Researcher: This site mixes greasy and aromatic side chains with charges and hydroxyls, so a binder must cover the former without stranding the latter away from water. The target is a FaeA-like family protein from Yersinia intermedia, and the design is an 81-residue helical minibinder.

Target sequence: MQKEAVKTARSERQVTQVYGVLSTLCAQRYGPDGEIPPQSAWPKTRDIADLCDISIYLSRQVLLTLVARCKVQVTPHSINNSLRWFIIENKGTVVQGE

Starting binder: DLLARILAFIQAQLPRQILRLEAQVERRARRSPTRRALRKRREVRAIGNRYGELLDGTGDPAVKVAFLRTARRLTVRVPNQ

Modelled complex:
Amino acid sequence: MQKEAVKTARSERQVTQVYGVLSTLCAQRYGPDGEIPPQSAWPKTRDIADLCDISIYLSRQVLLTLVARCKVQVTPHSINNSLRWFIIENKGTVVQGE
Amino acid sequence: DLLARILAFIQAQLPRQILRLEAQVERRARRSPTRRALRKRREVRAIGNRYGELLDGTGDPAVKVAFLRTARRLTVRVPNQ
Repeated sequence: MQKEAVKTARSERQVTQVYGVLSTLCAQRYGPDGEIPPQSAWPKTRDIADLCDISIYLSRQVLLTLVARCKVQVTPHSINNSLRWFIIENKGTVVQGE
Repeated sequence: DLLARILAFIQAQLPRQILRLEAQVERRARRSPTRRALRKRREVRAIGNRYGELLDGTGDPAVKVAFLRTARRLTVRVPNQ
């Protein structure tokens, strides 16, 4: 048996940390009407890496995991030499019955 | 031919090696934050940063050249005897 389950739990701490940092950065970048900003204003991979105190490569890999989980979106191309990331919010929906 | 094989090996193995090494140096620096441990953490961070820049930046040939030189040092430094 592999010890993958233990490593997955440690990786999950990093996923939570990256998502929290990105959420905070995104909250600072909404427009005055709560609109999502232009993609050129979205956080860079380096911005998350610096705040989480991890390498840019590790930041990228965790962010891609979040994209696969449909919690983060990414630009299809680099903008000023970096992919750009923004959270996907579904919190504006009406409360569905219990 | 040899260069292509080296680059293929680097592309296949380096991502896992960077992540494993970053975890190891982070753990070591947390347990014993000596100057040597912090220096090794910074060196490994620089490799992950350059590789991340290469993958994100995609059009800067200077970053690609610098990364290949760094990656070559990692693969060439394995002792043979």

Modeller: Every structure and outcome here is computed, so the rankings reflect predictions, not measured affinities. Each mutant is compared with the parent, the best design up to that point.

Researcher: What happens with Gly48Leu and Gly57Ala, both in the binder's second helix?

Modeller: The mutant ranks worse. Binder Gly48 makes a backbone hydrogen bond with target Tyr57, whereas leucine here lacks it and rests against target Ser55. Ala57 settles against target Asn81, while binder Pro15 and Glu22 lose packing on Tyr57 and Ser55 respectively. The added bulk may shift the fit, and the parent stays.

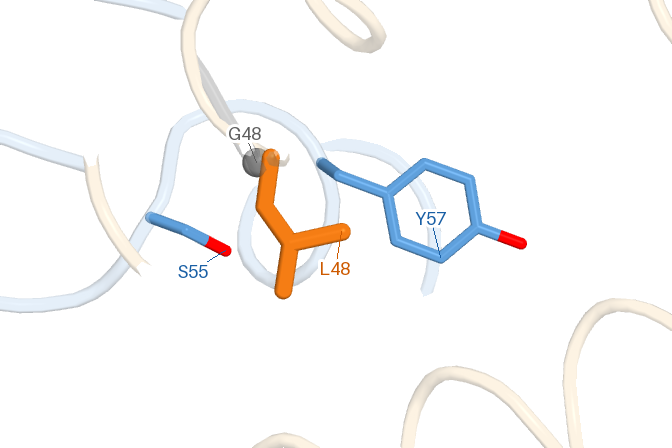
Gly48Leu beside target Ser55 and Tyr57, with the old side chain gray, the new one orange and target residues blue. The close-ups each come from a single predicted structure, whose polar contacts are dashed; the text goes by what most predictions agree on, which may be fewer bonds.

Researcher: And Asn49Glu with Glu53Asp, in the same helix?

Modeller: Predicted binding is much weaker, and the complex cannot be placed reliably. In the parent, Asn49 hydrogen-bonds to the backbone of target Ile56, and Glu53 forms a salt bridge with target Arg46. Glutamate lacks asparagine's hydrogen-bond donor and aspartate has a shorter reach, so either edit could be responsible.

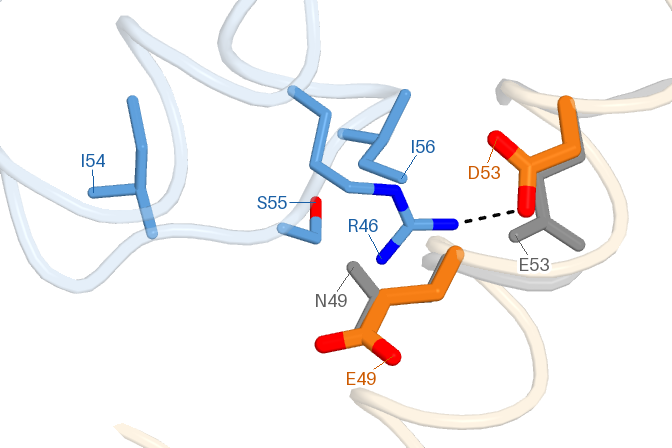
Asn49Glu and Glu53Asp with target Arg46, Ser55 and Ile56.

Researcher: How about Gly48Leu with Tyr51Ile?

Modeller: Predicted binding is essentially unchanged, so the parent stays. Leu48 again trades the backbone bond for contact with target Ser55. Ile51 lies against target Tyr57 as the tyrosine does, suggesting that this contact needs no aromatic ring.

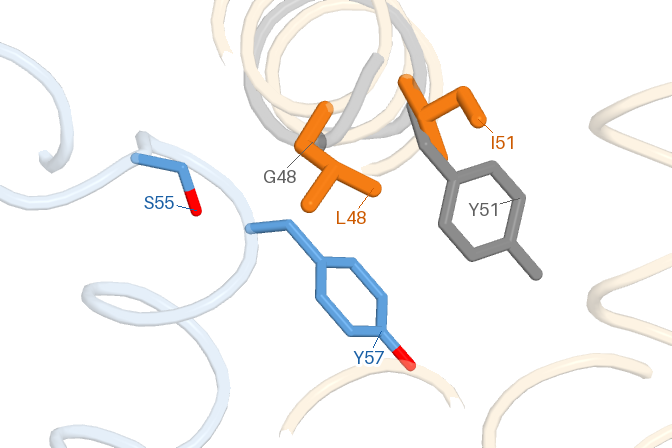
Gly48Leu and Tyr51Ile near target Ser55 and Tyr57.

Researcher: What about Gly48Leu with Arg72Leu, in the third helix?

Modeller: This mutant ranks better and becomes the parent. Leu48 now touches target Ser55 while keeping the backbone bond to Tyr57, although binder Pro15 and Glu22 again lose packing. Position 72 has no lasting target contact with either side chain. Having both packing and the bond may help, but leucine's fortunes vary with its partner edit, so it cannot take sole credit.

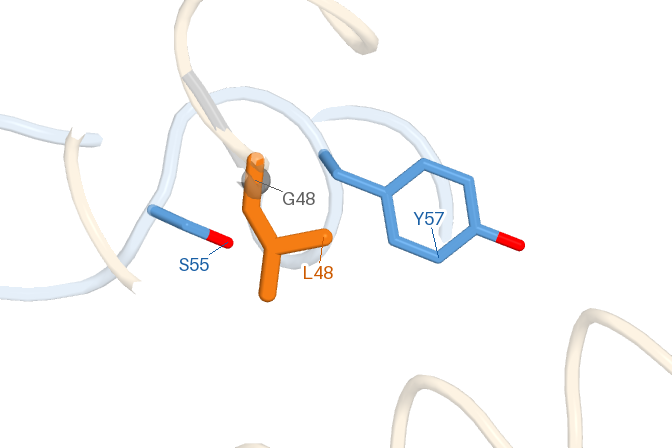
Gly48Leu alongside target Ser55 and Tyr57.

Researcher: Where do Leu55Lys and Asp56Phe, in the second helix, leave us?

Modeller: With a far poorer predicted binder, whose placement is uncertain. The parent's Leu55 leans on target Tyr57 and Arg60, and its Asp56 hydrogen-bonds to target Thr45 and pairs with Arg60. Phenylalanine can make neither polar interaction, and lysine would bring positive charge near the arginine, so both plausibly hurt.

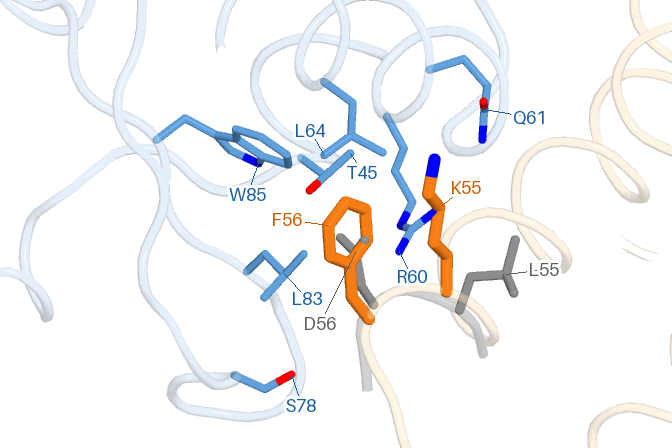
Asp56Phe and Leu55Lys laid onto the parent's pose, near target Thr45, Arg60 and Leu83.

Researcher: What comes of Pro15Ala in the first helix and Pro79Val in the third?

Modeller: Predicted binding is improved, and both edits carry forward. Pro15 only grazes target Tyr57, whereas Ala15 hydrogen-bonds to it through the backbone. Position 79 stays off the interface. Binder Leu19 gains contact with target Gln61 and Leu48 with Tyr57, while Tyr51 leaves that ring and Glu22 loses its bond to the target's Ser55 backbone. Binder Lys64 also comes near the like-charged target Arg60. Removing proline may let the first helix settle differently, though the edits are not separated.

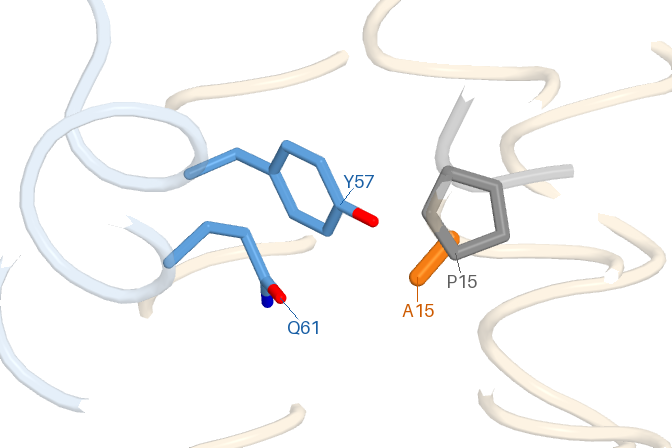
Pro15Ala with target Tyr57 and Gln61.

Researcher: And Glu22Asp in the first helix, with Arg41Tyr in the second?

Modeller: The mutant ranks far worse. Binder Glu22 hydrogen-bonds to target Ser55 and Arg41 pairs with target Asp53, but neither replacement holds a contact. Aspartate is probably too short, and tyrosine lacks the charge. Binder Ala15 and Leu19 also lose their hold on target Tyr57, which new contacts from Leu14 and Leu48 do not appear to offset.

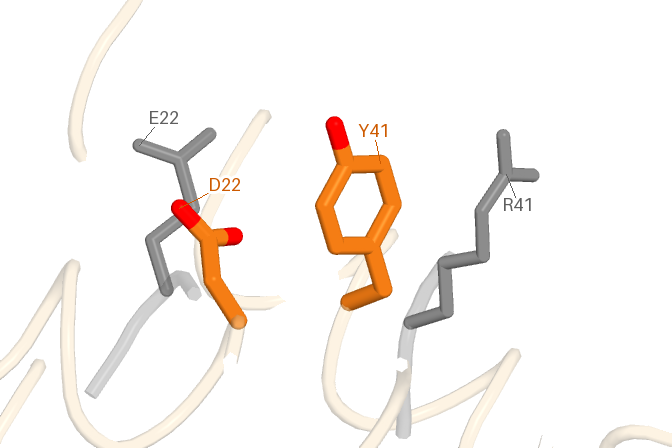
Glu22Asp and Arg41Tyr with the old binder laid onto the new pose, and no target residue close enough to draw.

Researcher: How do Ala23Ile, Arg27Met, Arg41Gln and Gly52Leu fare together?

Modeller: Predicted binding is sharply reduced, and no dependable arrangement emerges. In the first helix, the parent's Ala23 has no regular contact and Arg27 only brushes target Arg10. In the second, Gly52 sits just off target Ile56, Tyr57 and Arg60, where leucine may not fit. Gln41 also gives up the charge that pairs with target Asp53, so the cause remains open.

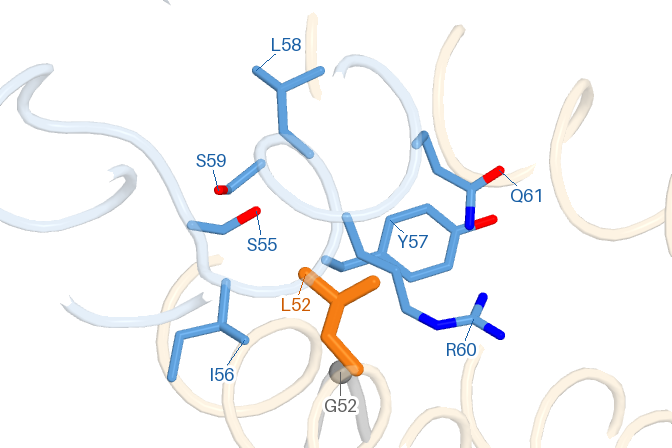
Gly52Leu laid onto the parent's pose, facing target Ile56, Tyr57 and Arg60.

Researcher: What about Arg45Ile in the second helix, with Leu68Val in the third?

Modeller: That is expected to be a weaker binder. Binder Arg45 holds target Asp53 by a salt bridge and a bond to its backbone, and lies along Ile54 and Ser55. Isoleucine merely skims Ser55. Val68 retreats from target Tyr57, and binder Ala15 and Glu22 lose their hydrogen bonds. Losing arginine's reach and charge seems the likelier cost.

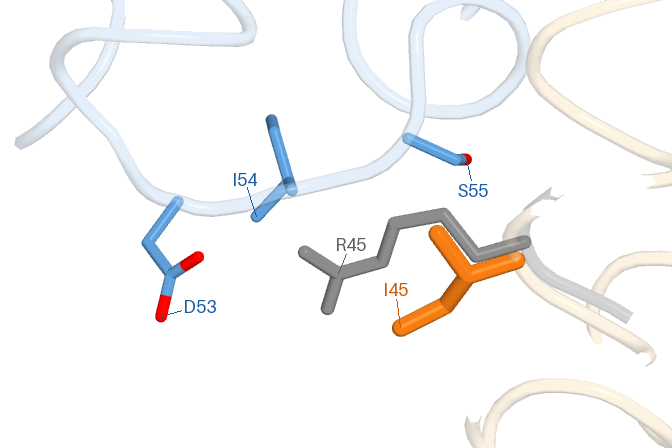
Arg45Ile beside target Asp53, Ile54 and Ser55.

Researcher: Suppose we combine Leu48Met, Glu53Asn, Leu55Asn and Lys64Arg?

Modeller: Predicted binding is far weaker. Met48 touches target Ser55 and Tyr57 but lacks the backbone bond, and binder Ala15 loses its bond too. Asn53 has no salt bridge to target Arg46, Asn55 hardly reaches target Tyr57 and Arg60, and Arg64 keeps a positive charge near Arg60. The two short, neutral amides probably sacrifice both charge pairing and nonpolar cover.

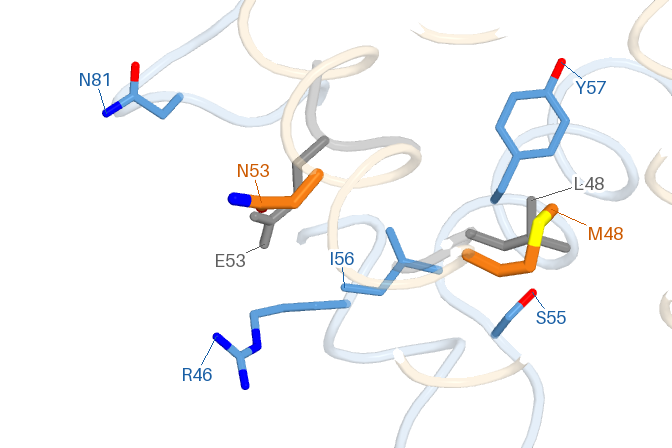
Glu53Asn and Leu48Met with target Arg46, Ile56 and Tyr57.

Researcher: And Ile10Glu with Leu14Tyr, in the first helix?

Modeller: The mutant ranks about level with the parent and is not kept. Neither position engages the target consistently before or after, which may explain the tolerance.

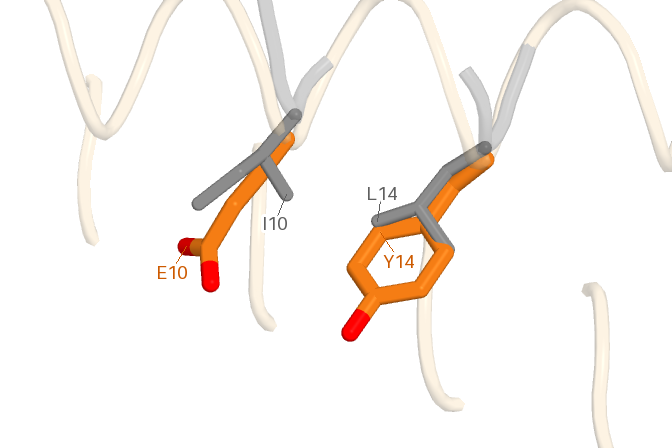
Ile10Glu and Leu14Tyr, with no target residue near enough to draw.

Researcher: What about Ile10Glu with Gln24Arg, also in that helix?

Modeller: Predicted binding is practically unchanged, and the parent stays. Both positions remain clear of the target, so the new charges presumably have little to pair with or repel there.

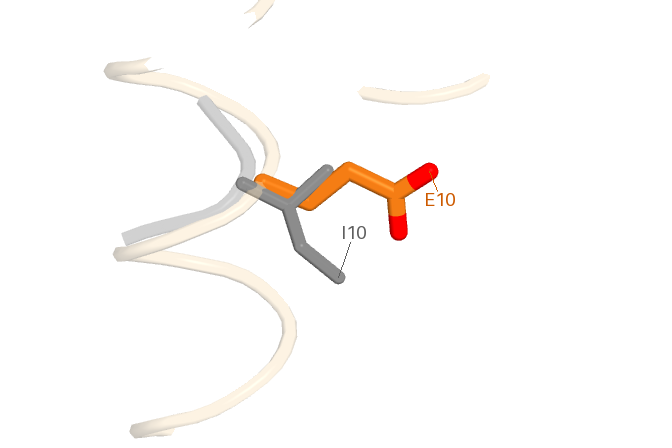
Ile10Glu, with no target residue within drawing range.

Researcher: How does the set Leu48His, Leu55Tyr, Asp56Leu and Lys64Tyr do?

Modeller: It is a much poorer predicted binder, with no trustworthy placement. The parent's Asp56 links to target Thr45, Arg60, Ser78 and Leu83, and leucine cannot supply its carboxylate. Rings also replace the two binder leucines touching target Tyr57 and may fit badly. Tyr64 removes a charge near target Arg60, but any benefit is hidden.

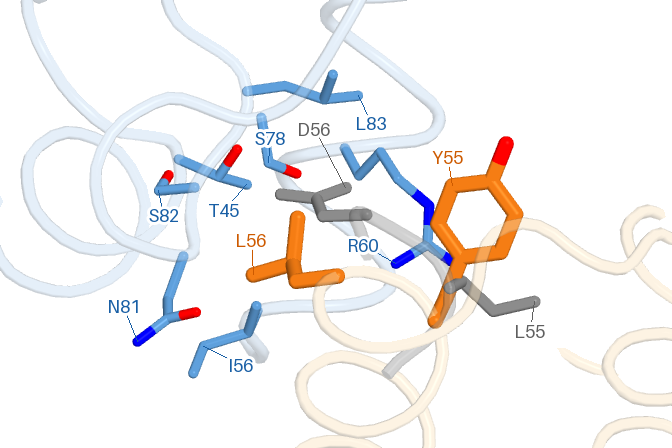
Asp56Leu and Leu55Tyr near target Thr45, Arg60 and Leu83.

Researcher: What follows from Leu48Gly with Leu54Lys, in the second helix?

Modeller: Predicted binding is reduced. Gly48 keeps the backbone bond with target Tyr57 but has no side chain to lay against it. Position 54 makes no sustained target contact either way. The result fits a useful role for Leu48, though Lys54 could act through the binder's fold.

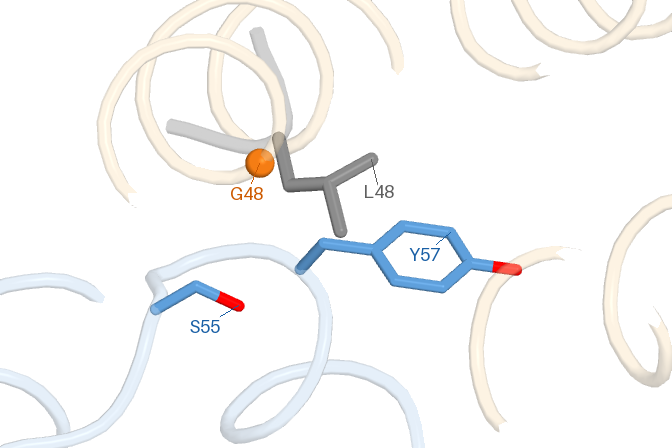
Leu48Gly next to target Ser55 and Tyr57.

Researcher: And Arg27Tyr with Leu48Lys?

Modeller: The mutant ranks much worse, and its position on the target is unresolved. The parent's Arg27 is marginal to the interface, while Leu48 sits against target Tyr57. Burying lysine's charge there is the more plausible problem, though Tyr27 is not cleared.

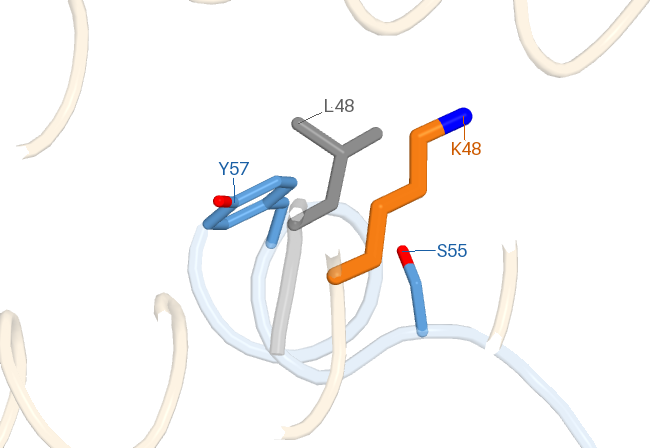
Leu48Lys by target Ser55 and Tyr57.

Researcher: What do Glu22Leu and Asp56Glu give?

Modeller: A mutant expected to be a far weaker binder. Leu22 touches target Leu58 but cannot hydrogen-bond to Ser55. Glu56 retains the aspartate's links and adds a bond to target Ser82, yet binder Arg45 loses its packing along target Ile54 and Ser55. The missing Ser55 bond may matter, or the longer acid may displace the helix.

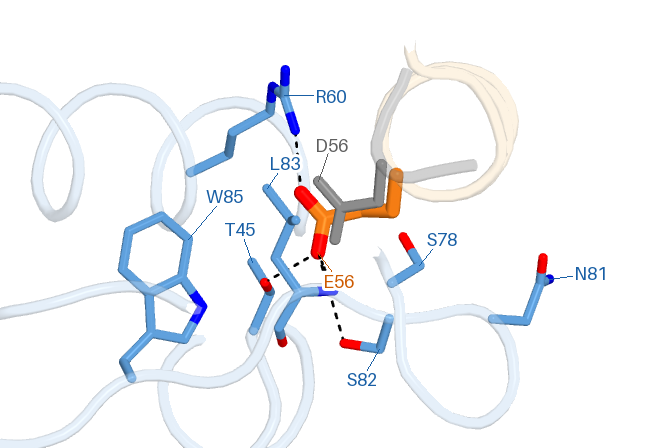
Asp56Glu among target Thr45, Arg60, Ser82 and Leu83.

Researcher: How about Leu3Arg in the first helix, with Lys64Gln, Leu68Ala and Thr75Val in the third?

Modeller: Predicted binding is stronger, and all four edits are kept. Neutral Gln64 only lightly meets target Arg60, where lysine places a like charge. Ala68 gives up leucine's contact with target Tyr57, and positions 3 and 75 stay off the interface. Binder Asp56 gains a bond to target Ser82 and loses the one to Ser78, and Ala15's bond to Tyr57 goes. Relief of repulsion is a reasonable explanation, but no mutant isolates it.

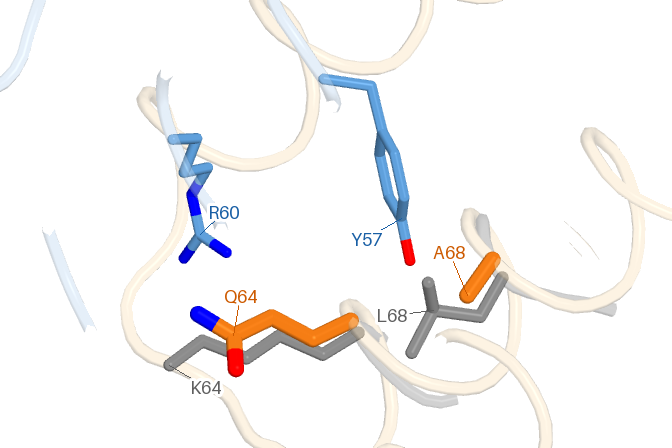
Lys64Gln and Leu68Ala near target Tyr57 and Arg60.

Researcher: Which design is best overall?

Modeller: That last mutant, which ranks far better than the start and has a confidently predicted interface. It carries Leu3Arg, Pro15Ala, Gly48Leu, Lys64Gln, Leu68Ala, Arg72Leu, Thr75Val and Pro79Val.

Final binder: DLRARILAFIQAQLARQILRLEAQVERRARRSPTRRALRKRREVRAILNRYGELLDGTGDPAVQVAFARTALRLVVRVVNQ

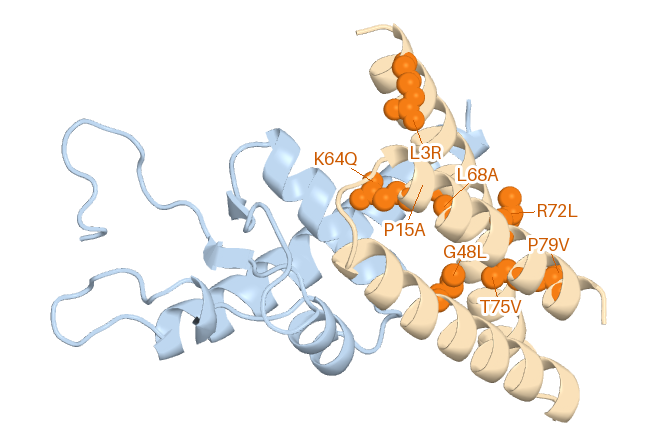
The final complex, with the target pale blue, the binder pale orange and side chains that differ from the start as orange spheres.

Researcher: So what does this target want from a binder?

Modeller: The predictions favor nonpolar cover for target Tyr57, supplied by binder Ile18, Leu19, Leu48 and Leu55, with a backbone bond from position 48. Around that patch they favor matched polar partners: binder Glu22 for target Ser55, Arg45 for Asp53, Asn49 for the Ile56 backbone, Glu53 for Arg46, and Asp56 for Thr45, Arg60 and Ser82. A neutral residue at binder position 64 seems to suit target Arg60, while the Tyr57 contacts from binder positions 15, 51 and 68 appear dispensable.

They disfavor shortening or neutralizing those polar partners, putting lysine at binder positions 48 or 55, and possibly adding bulk at 52. Because every mutant combines edits, these preferences are inferred from patterns across the predictions.